# A nanobody against a helix-hairpin-helix domain

A tryptophan on a short helix is the landmark of this site, on a helix-hairpin-helix DNA-binding motif class 1 domain-containing protein from Chloroflexota. Every structure and outcome here was computed, and none was tested in an experiment.

Target sequence: MDAILSNVGIESSADLSYIGIYIPEEGEEQSPQKIDINRAESWLFEALPGIGETRARAIVDYRSENGQFKRIEDLLQVKGIGQGTFDEIKDYITVSDSKTF

Starting nanobody: EVQLLESGGGLVQPGGSLRLSCAASGRTDLINLMAWFRQAPGKERELVSEILKDGVTKYADSVKGRFTISRDNSKNTLYLQMNSLKPEDTAVYYCNAVALGNRLVTLYWGQGTLVTVSS

The two are predicted to dock like this:
């Protein structure tokens, strides 16, 4: 979660975790982001080039079985995701737990 | 940027049908996925159905066989045909689009259209 989300009075009824990127509150401007590979569900991964149903499910399954990804390159450990696929998607994805002081 | 405008919601009796529409305008060429979500009172927003740029469709188990998602690319319009409606389908239905821009992912949401299934 980035600092933007932490400083607003966000109501608890909005579940932002299943999207994996910042989702504005109702009535707010949308804020473009990257797909958080530790939060996104398979439906959102399918928006990425070269990521169909099988690869999207493999990402989610890997994360469930092996714990959260520490860096985006860890996607290369997922079956069906090789260097070529990773190179097509790397600019659209992120890992959410980076904290900078 | 993309604008999404839903229509077609309303009050319908159980067993009835409705067709929702979502007109997309703006930079629609960047859209890789469109979807319908719904949010019932007191519940979290949930995915109902999605359609990918290549035409592949998927459905939540709760609506499979009753709802059909489709897209008219010439009109940039997403549809949801809802048949055999049940009271548990009562919700605000939201159109969603996912666009891949220059190194950015942007989700666009419509304002929602209310569907009420009730006697």
């Amino acid at each position: 979660m980035d600092a933007i989300l932490s400083n607003v009075g966000i109501e608890s009824s909005a579940d932002l975790s299943y999207i994996g990127i910042y989702i504005p509150e109702e009535g707010e401007e949308q804020s473009p982001q990257k797909i958080d590979i530790n939060r996104a569900e398979s439906w959102l991964f399918e928006a990425l080039p070269g990521i169909g149903e099988t690869r999207a499910r493999a990402i989610v399954d890997y994360r469930s079985e092996n714990g959260q990804f520490k860096r985006i390159e860890d996607l290369l450990q997922v079956k069906g995701i090789g260097q070529g696929t990773f190179d097509e998607i790397k600019d659209y994805i992120t890992v959410s737990d980076s904290k900078t002081f | 940027e993309v604008q999404l405008l839903e229509s077609g919601g309303g009050l319908v009796q159980p067993g009835g049908s409705l067709r929702l529409s979502c007109a997309a305008s703006g930079r629609t060429d960047l859209i890789n996925l469109m979807a319908w979500f719904r949010q019932a009172p007191g519940k979290e927003r949930e995915l109902v159905s999605e359609i990918l740029k290549d035409g592949v469709t998927k459905y939540a188990d709760s609506v499979k066989g009753r709802f059909t998602i489709s897209r008219d690319n010439s009109k940039n319009t997403l549809y949801l045909q809802m048949n055999s409606l049940k009271p548990e389908d009562t919700a605000v239905y939201y159109c969603n689009a996912v666009a891949l821009g220059n190194r950015l992912v942007t989700l666009y949401w419509g304002q929602g259209t209310l569907v009420t299934v009730s006697s």

Numbering runs sequentially along each chain, without an antibody numbering scheme. The tryptophan is the target's Trp43, followed in its helix by Leu44, Glu46 and Ala47. The nanobody's CDR1, CDR2 and framework gathered around this helix, while CDR3 reached across to the target's Tyr92 and the loop running through Gln33. Each round made one mutation in the running best.

## The end of CDR3 and the Trp43 helix

The first round made L107P. The binder's Leu107, near the end of CDR3, had rested against the target's Ile21 and formed a backbone hydrogen bond with Gln30. Predicted affinity was far lower. The proline only grazed the target's Glu29 and Gln33, the binder moved, and its Arg103 lost a backbone hydrogen bond to Lys34. Proline lacks both leucine's reach and a backbone NH, and it restricts the chain's shape, any of which could have mattered.

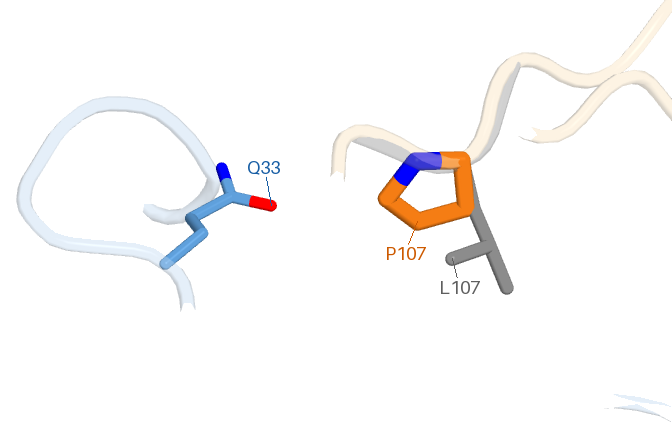
L107P near the target's Gln33, with the old binder overlaid on the new pose, the old side chain gray, the new one orange and target residues blue. Only one of the repeated predictions is pictured each time, with dashes for its possible hydrogen bonds; only those that persist from model to model count as bonds in the text.

V98M changed the CDR3 valine that sat against the target's Trp43, Leu44 and Ala47. It was expected to reduce affinity sharply. No reliable placement of the binder emerged, so there were no new contacts to interpret. One possibility is that the longer methionine did not fit a space suited to compact valine.

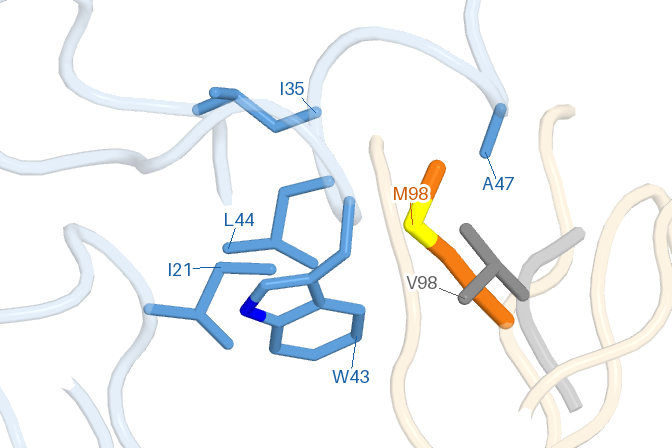
V98M with the target's Ile21, Ile35, Trp43, Leu44 and Ala47.

In CDR2, L52F replaced a leucine lying against the target's Glu46. Predicted affinity was lower. Phenylalanine still touched Glu46, but the binder settled differently and its Leu33 lost contact with that glutamate. The ring probably added bulk without offering a polar partner to an acidic neighbor.

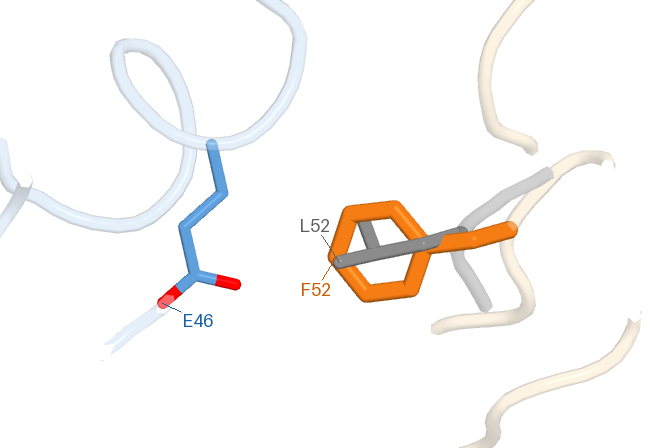
L52F beside the target's Glu46.

Next came L33K in CDR1, where leucine had spanned the target's Trp43, Glu46 and Ala47. This mutation was expected to reduce affinity greatly. Lysine kept only Ala47 and formed no salt bridge with Glu46. As the binder repositioned, its Glu50 and Val98 came away from Trp43, and its Leu52 from Glu46. A charge in this largely nonpolar cluster likely disturbed the packing around it.

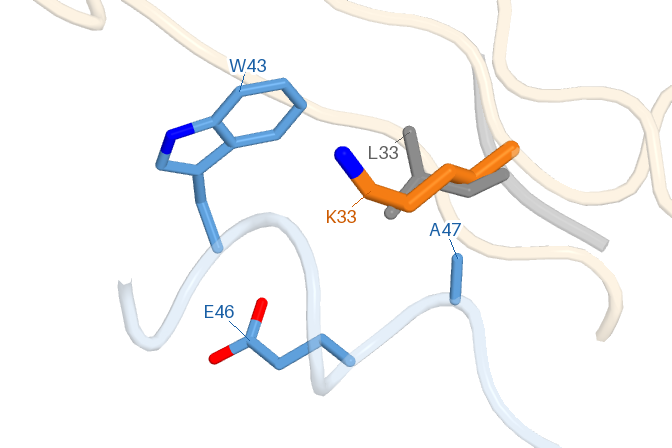
L33K with the target's Trp43, Glu46 and Ala47.

L33F put an aromatic ring in place of the same leucine. Predicted affinity was about the same, and Leu33 stayed. Phenylalanine touched the target's Trp43 and Ala47, while the binder's Asn32 stopped packing against Ala47, and its Glu50 and Val98 against Trp43. The position seemed to accept a larger hydrophobic group, though at some cost to its neighbors' contacts.

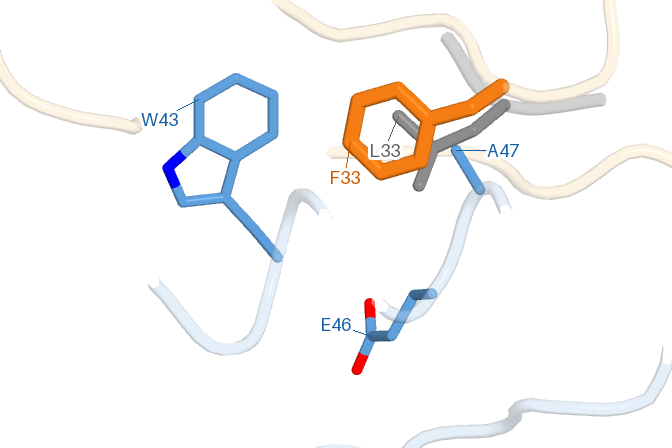
L33F with the target's Trp43, Glu46 and Ala47.

## The Pro32 loop and the Glu46 edge

The starting design was still the running best when L104H changed a CDR3 leucine that leaned on the target's Pro32. Predicted affinity was higher, and His104 was carried forward. Histidine also leaned on Pro32, the binder adjusted its position, and its Leu33 lost contact with Glu46. These contacts do not explain the gain, although a more polar side chain may suit a spot beside a target loop.

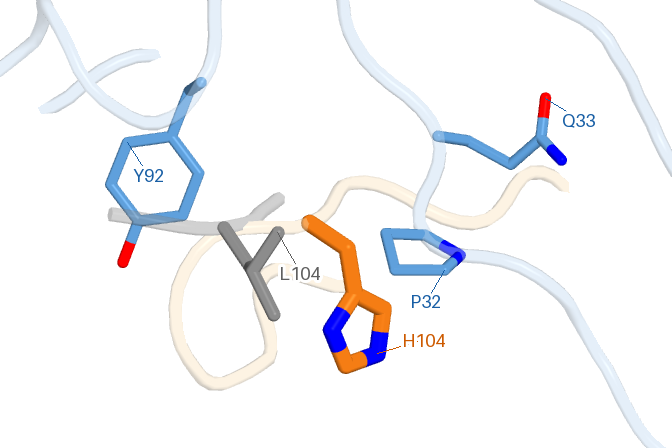
L104H with the target's Pro32, Gln33 and Tyr92.

E50F followed in CDR2. The binder's Glu50 had touched the target's Trp43 while holding its negative charge close to that of Glu46. The mutation was expected to enhance affinity, and it joined His104 in the running best. Phenylalanine lay against both Trp43 and Glu46. In the altered pose, the binder's Tyr94 also reached the target's Ile10, and its Trp109 reached Leu16. The swap probably helped both by removing charge repulsion and by giving the tryptophan an aromatic neighbor, effects this round could not separate.

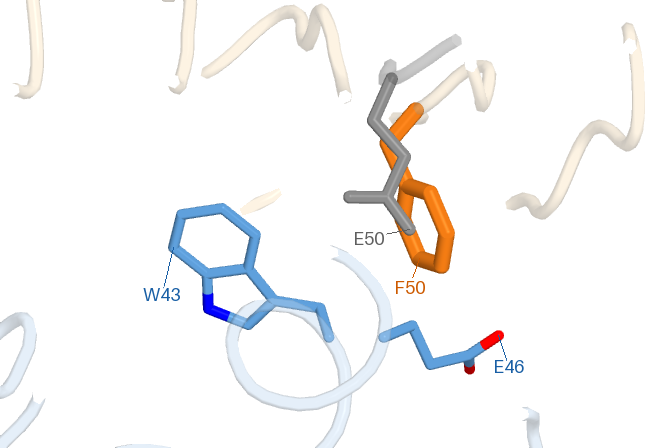
E50F with the target's Trp43 and Glu46.

## CDR3 between Trp43 and Tyr92

V98A shortened the valine that met the target's Trp43, Leu44 and Ala47. Predicted affinity was much lower. Alanine made only a glancing contact with Ala47. Taken with the methionine result, this suggested a closely fitted space that alanine underfilled and a longer chain could not occupy well.

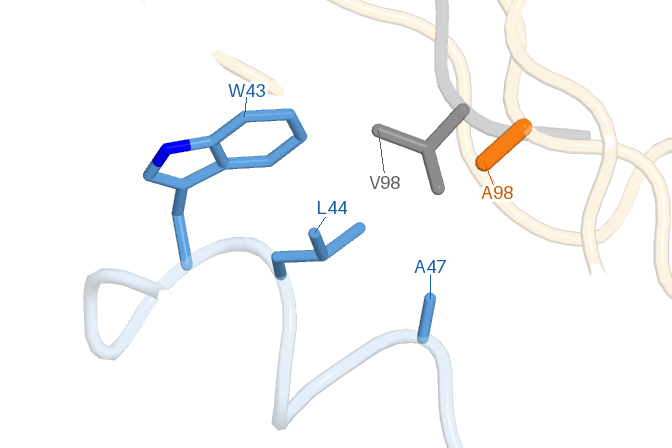
V98A with the target's Trp43, Leu44 and Ala47.

L100A trimmed another CDR3 side chain, the leucine resting on the target's Tyr92. A large reduction in affinity was expected. Alanine still touched Tyr92, but the binder slid. Its Gly101 lost a backbone hydrogen bond to Tyr92, its Val105 left Ile21, and its Tyr94 left Ile10. Contacts gained by the binder's Asn32 with Ala47 and Trp109 with Ile23 evidently did not compensate. Leucine's bulk may have helped seat the whole loop.

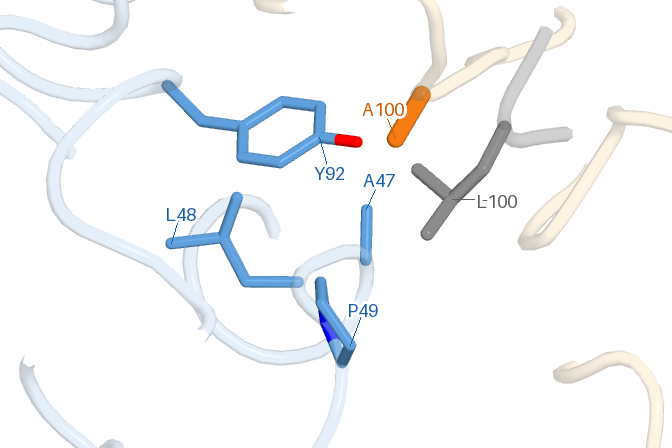
L100A with the target's Ala47, Leu48, Pro49 and Tyr92.

## The acidic rim and the Gln33 loop

K58H replaced the CDR2 lysine that formed salt bridges with the target's Glu46 and Glu53. Predicted affinity was essentially unchanged, and Lys58 was kept. Histidine made no lasting contact with the target. The salt bridges therefore seemed to contribute little, as often happens where water competes for charged groups.

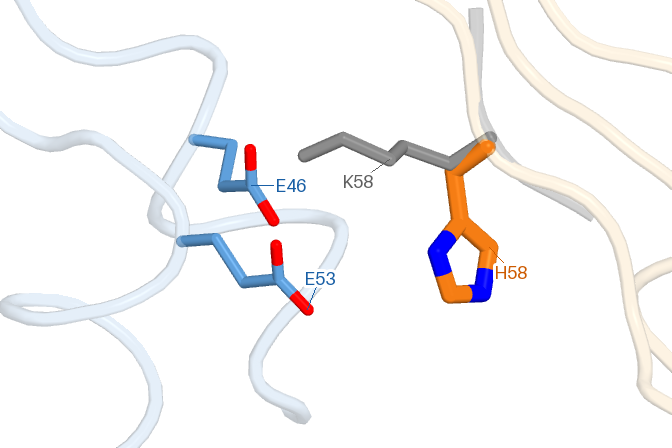
K58H with the target's Glu46 and Glu53.

V105S altered a CDR3 valine that nestled against the target's Ile21, Ile35 and Tyr92, its backbone hydrogen-bonded to that of Gln33. It was expected to reduce affinity substantially. Serine kept the backbone pairing, added a hydrogen bond to the Gln33 backbone and still touched Ile35, but lost Ile21 and Tyr92. The binder moved too: its Leu107 traded Ile19 and Ile21 for Leu44, its Trp109 met Ile21, and its Tyr94 left Ile10. The added hydrogen bond apparently could not make up for the lost hydrophobic packing.

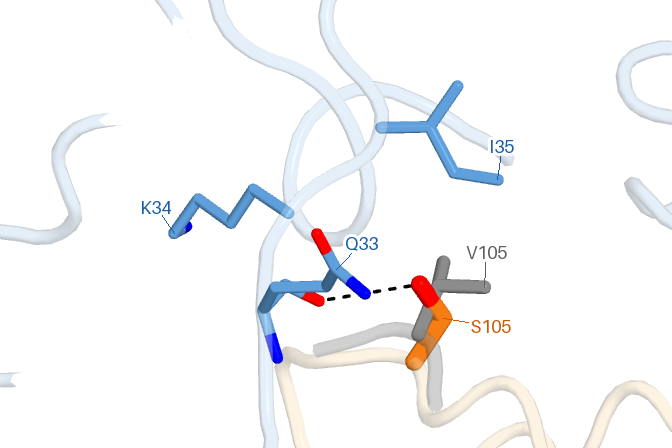
V105S with the target's Gln33, Lys34 and Ile35, the old binder overlaid on the new pose.

L52K returned to the CDR2 leucine beside the target's Glu46. Predicted affinity was higher, so Lys52 entered the running best alongside Phe50 and His104. Lysine kept the contact with Glu46 and formed hydrogen bonds to the backbone of the target's Glu46 and Ile51. The binder's Leu100 also gained contact with Pro49. Backbone carbonyls near the end of a helix often lack partners, and lysine's flexible chain and amino group could probably serve them as neither leucine nor phenylalanine could.

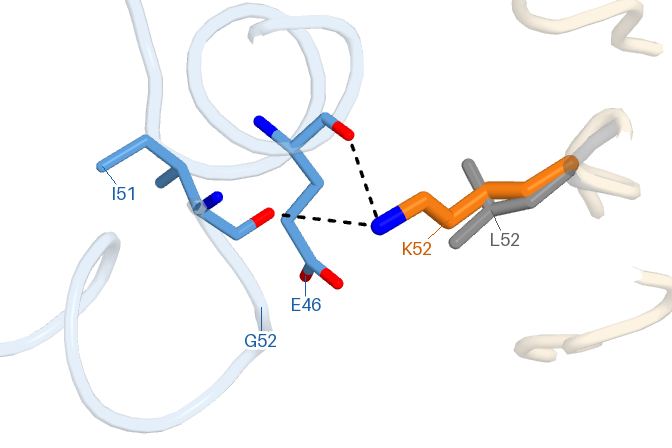
L52K with the target's Glu46, Ile51 and Gly52, the old binder overlaid on the new pose.

## From Ala47 across to Asp91 and Tyr92

L33M revisited the CDR1 leucine, which by then touched the target's Trp43 and Ala47. No real change in affinity was expected, and leucine remained. Methionine touched both residues and reached Glu46 as well, while the binder's Val98 lost contact with Trp43. With leucine, phenylalanine and methionine faring alike and lysine poorly, hydrophobic character seemed to count more here than exact shape.

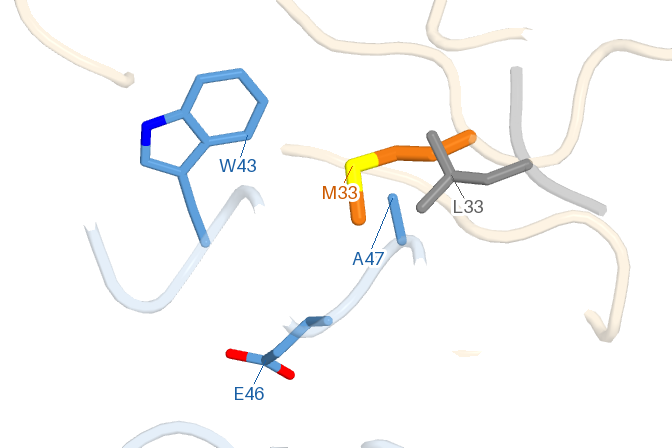
L33M with the target's Trp43, Glu46 and Ala47.

L100V put a shorter branched side chain where the binder's leucine lay against the target's Pro49 and Tyr92. Predicted affinity held about level, and Leu100 was retained. Valine touched Ala47 and Tyr92, although the binder's Gly101 lost its backbone hydrogen bond to Tyr92. That bond had also vanished with alanine, so its loss alone was unlikely to explain the earlier drop. Valine presumably supplied enough nonpolar bulk.

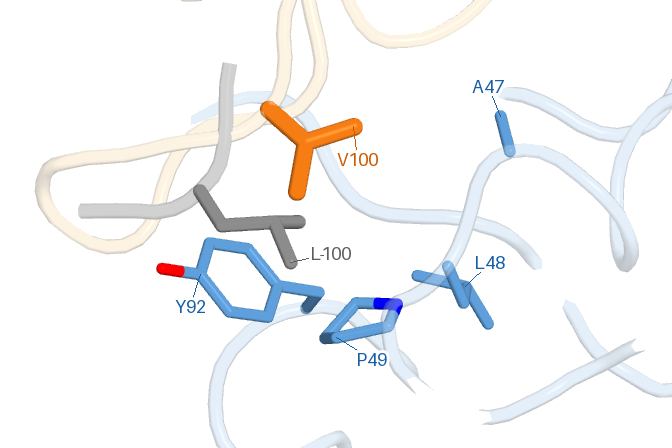
L100V with the target's Ala47, Leu48, Pro49 and Tyr92.

R103K exchanged the CDR3 arginine that lay against the target's Asp91 and formed a salt bridge with it. Predicted affinity was similar, and Arg103 stayed. The binder shifted, and lysine touched Asp91 without the salt bridge. This ion pair also looked dispensable, at least with the positive charge preserved.

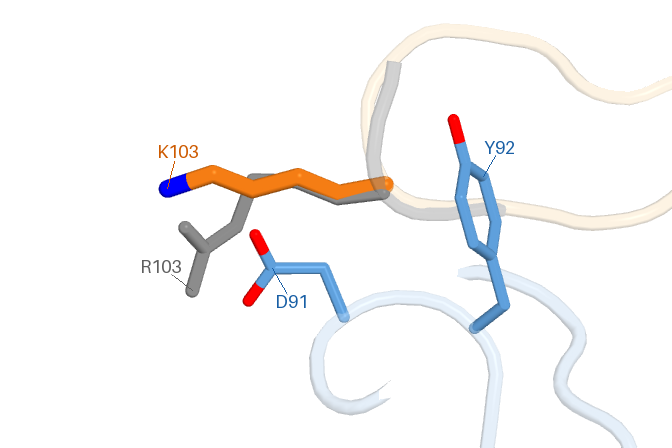
R103K with the target's Asp91 and Tyr92, the old binder overlaid on the new pose.

L100K placed a charged side chain at the leucine that contacted the target's Pro49 and Tyr92. It was expected to reduce affinity by a wide margin. Lysine touched Tyr92 and hydrogen-bonded to it, but lost Pro49. The binder was displaced: its Val105 left Ile21 and Tyr92, its Leu107 lost Ile19 and met Leu44, and its Tyr108 met Gln30. A long, charged chain probably could not seat CDR3 as leucine or valine did.

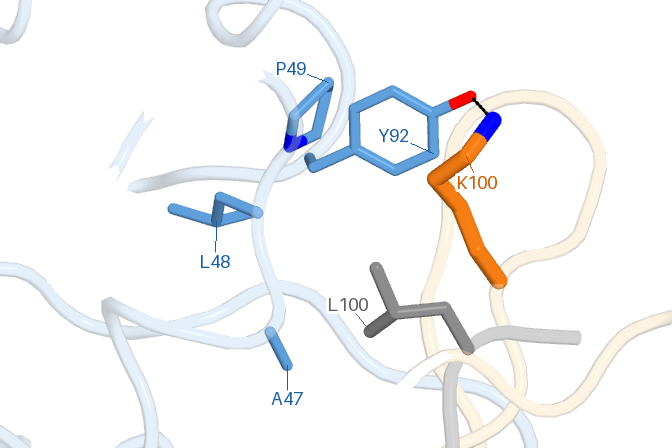
L100K with the target's Ala47, Leu48, Pro49 and Tyr92.

## What this target wants from a binder

The best design overall carried L104H, E50F and L52K. Its interface was modelled with confidence, and its predicted affinity was far higher than that of the starting nanobody.

Final nanobody: EVQLLESGGGLVQPGGSLRLSCAASGRTDLINLMAWFRQAPGKERELVSFIKKDGVTKYADSVKGRFTISRDNSKNTLYLQMNSLKPEDTAVYYCNAVALGNRHVTLYWGQGTLVTVSS

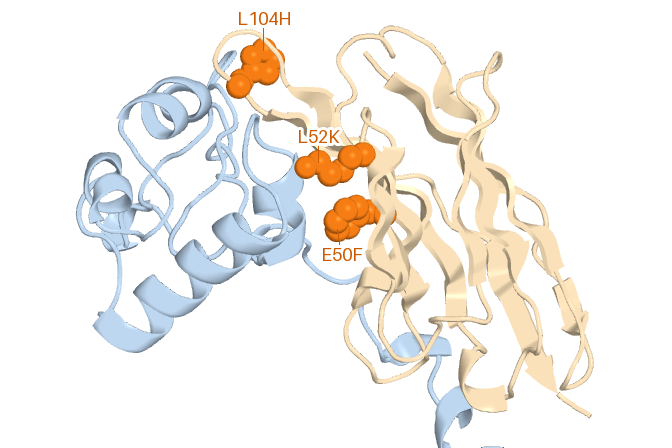
The whole final complex, with the target pale blue, the binder pale orange and the side chains that differ from the start as orange spheres.

The predictions favored a nonpolar surround for the target's Trp43 and Ala47: valine at binder position 98, a sizeable hydrophobic residue at 33, and phenylalanine over glutamate at 50. The framework's Phe37 and Leu47 also touched Trp43 but were never varied. Along CDR3, the predictions favored leucine or valine at 100 against the target's Tyr92, valine at 105 among Ile21, Ile35 and Tyr92, and leucine at 107 against Ile19 and Ile21.

Polar side chains were favored in particular places, with lysine at binder position 52 reaching the target's backbone at Glu46 and Ile51, and histidine at 104 beside Pro32. The salt bridges from binder positions 58 and 103 appeared to matter little.

The predictions argued against lysine at 33 or 100, alanine at 98 or 100, methionine at 98, phenylalanine at 52, serine at 105 and proline at 107. More broadly, they favored keeping negative charge away from the target's Glu46 and not trading well-fitted hydrophobic packing for a hydrogen bond.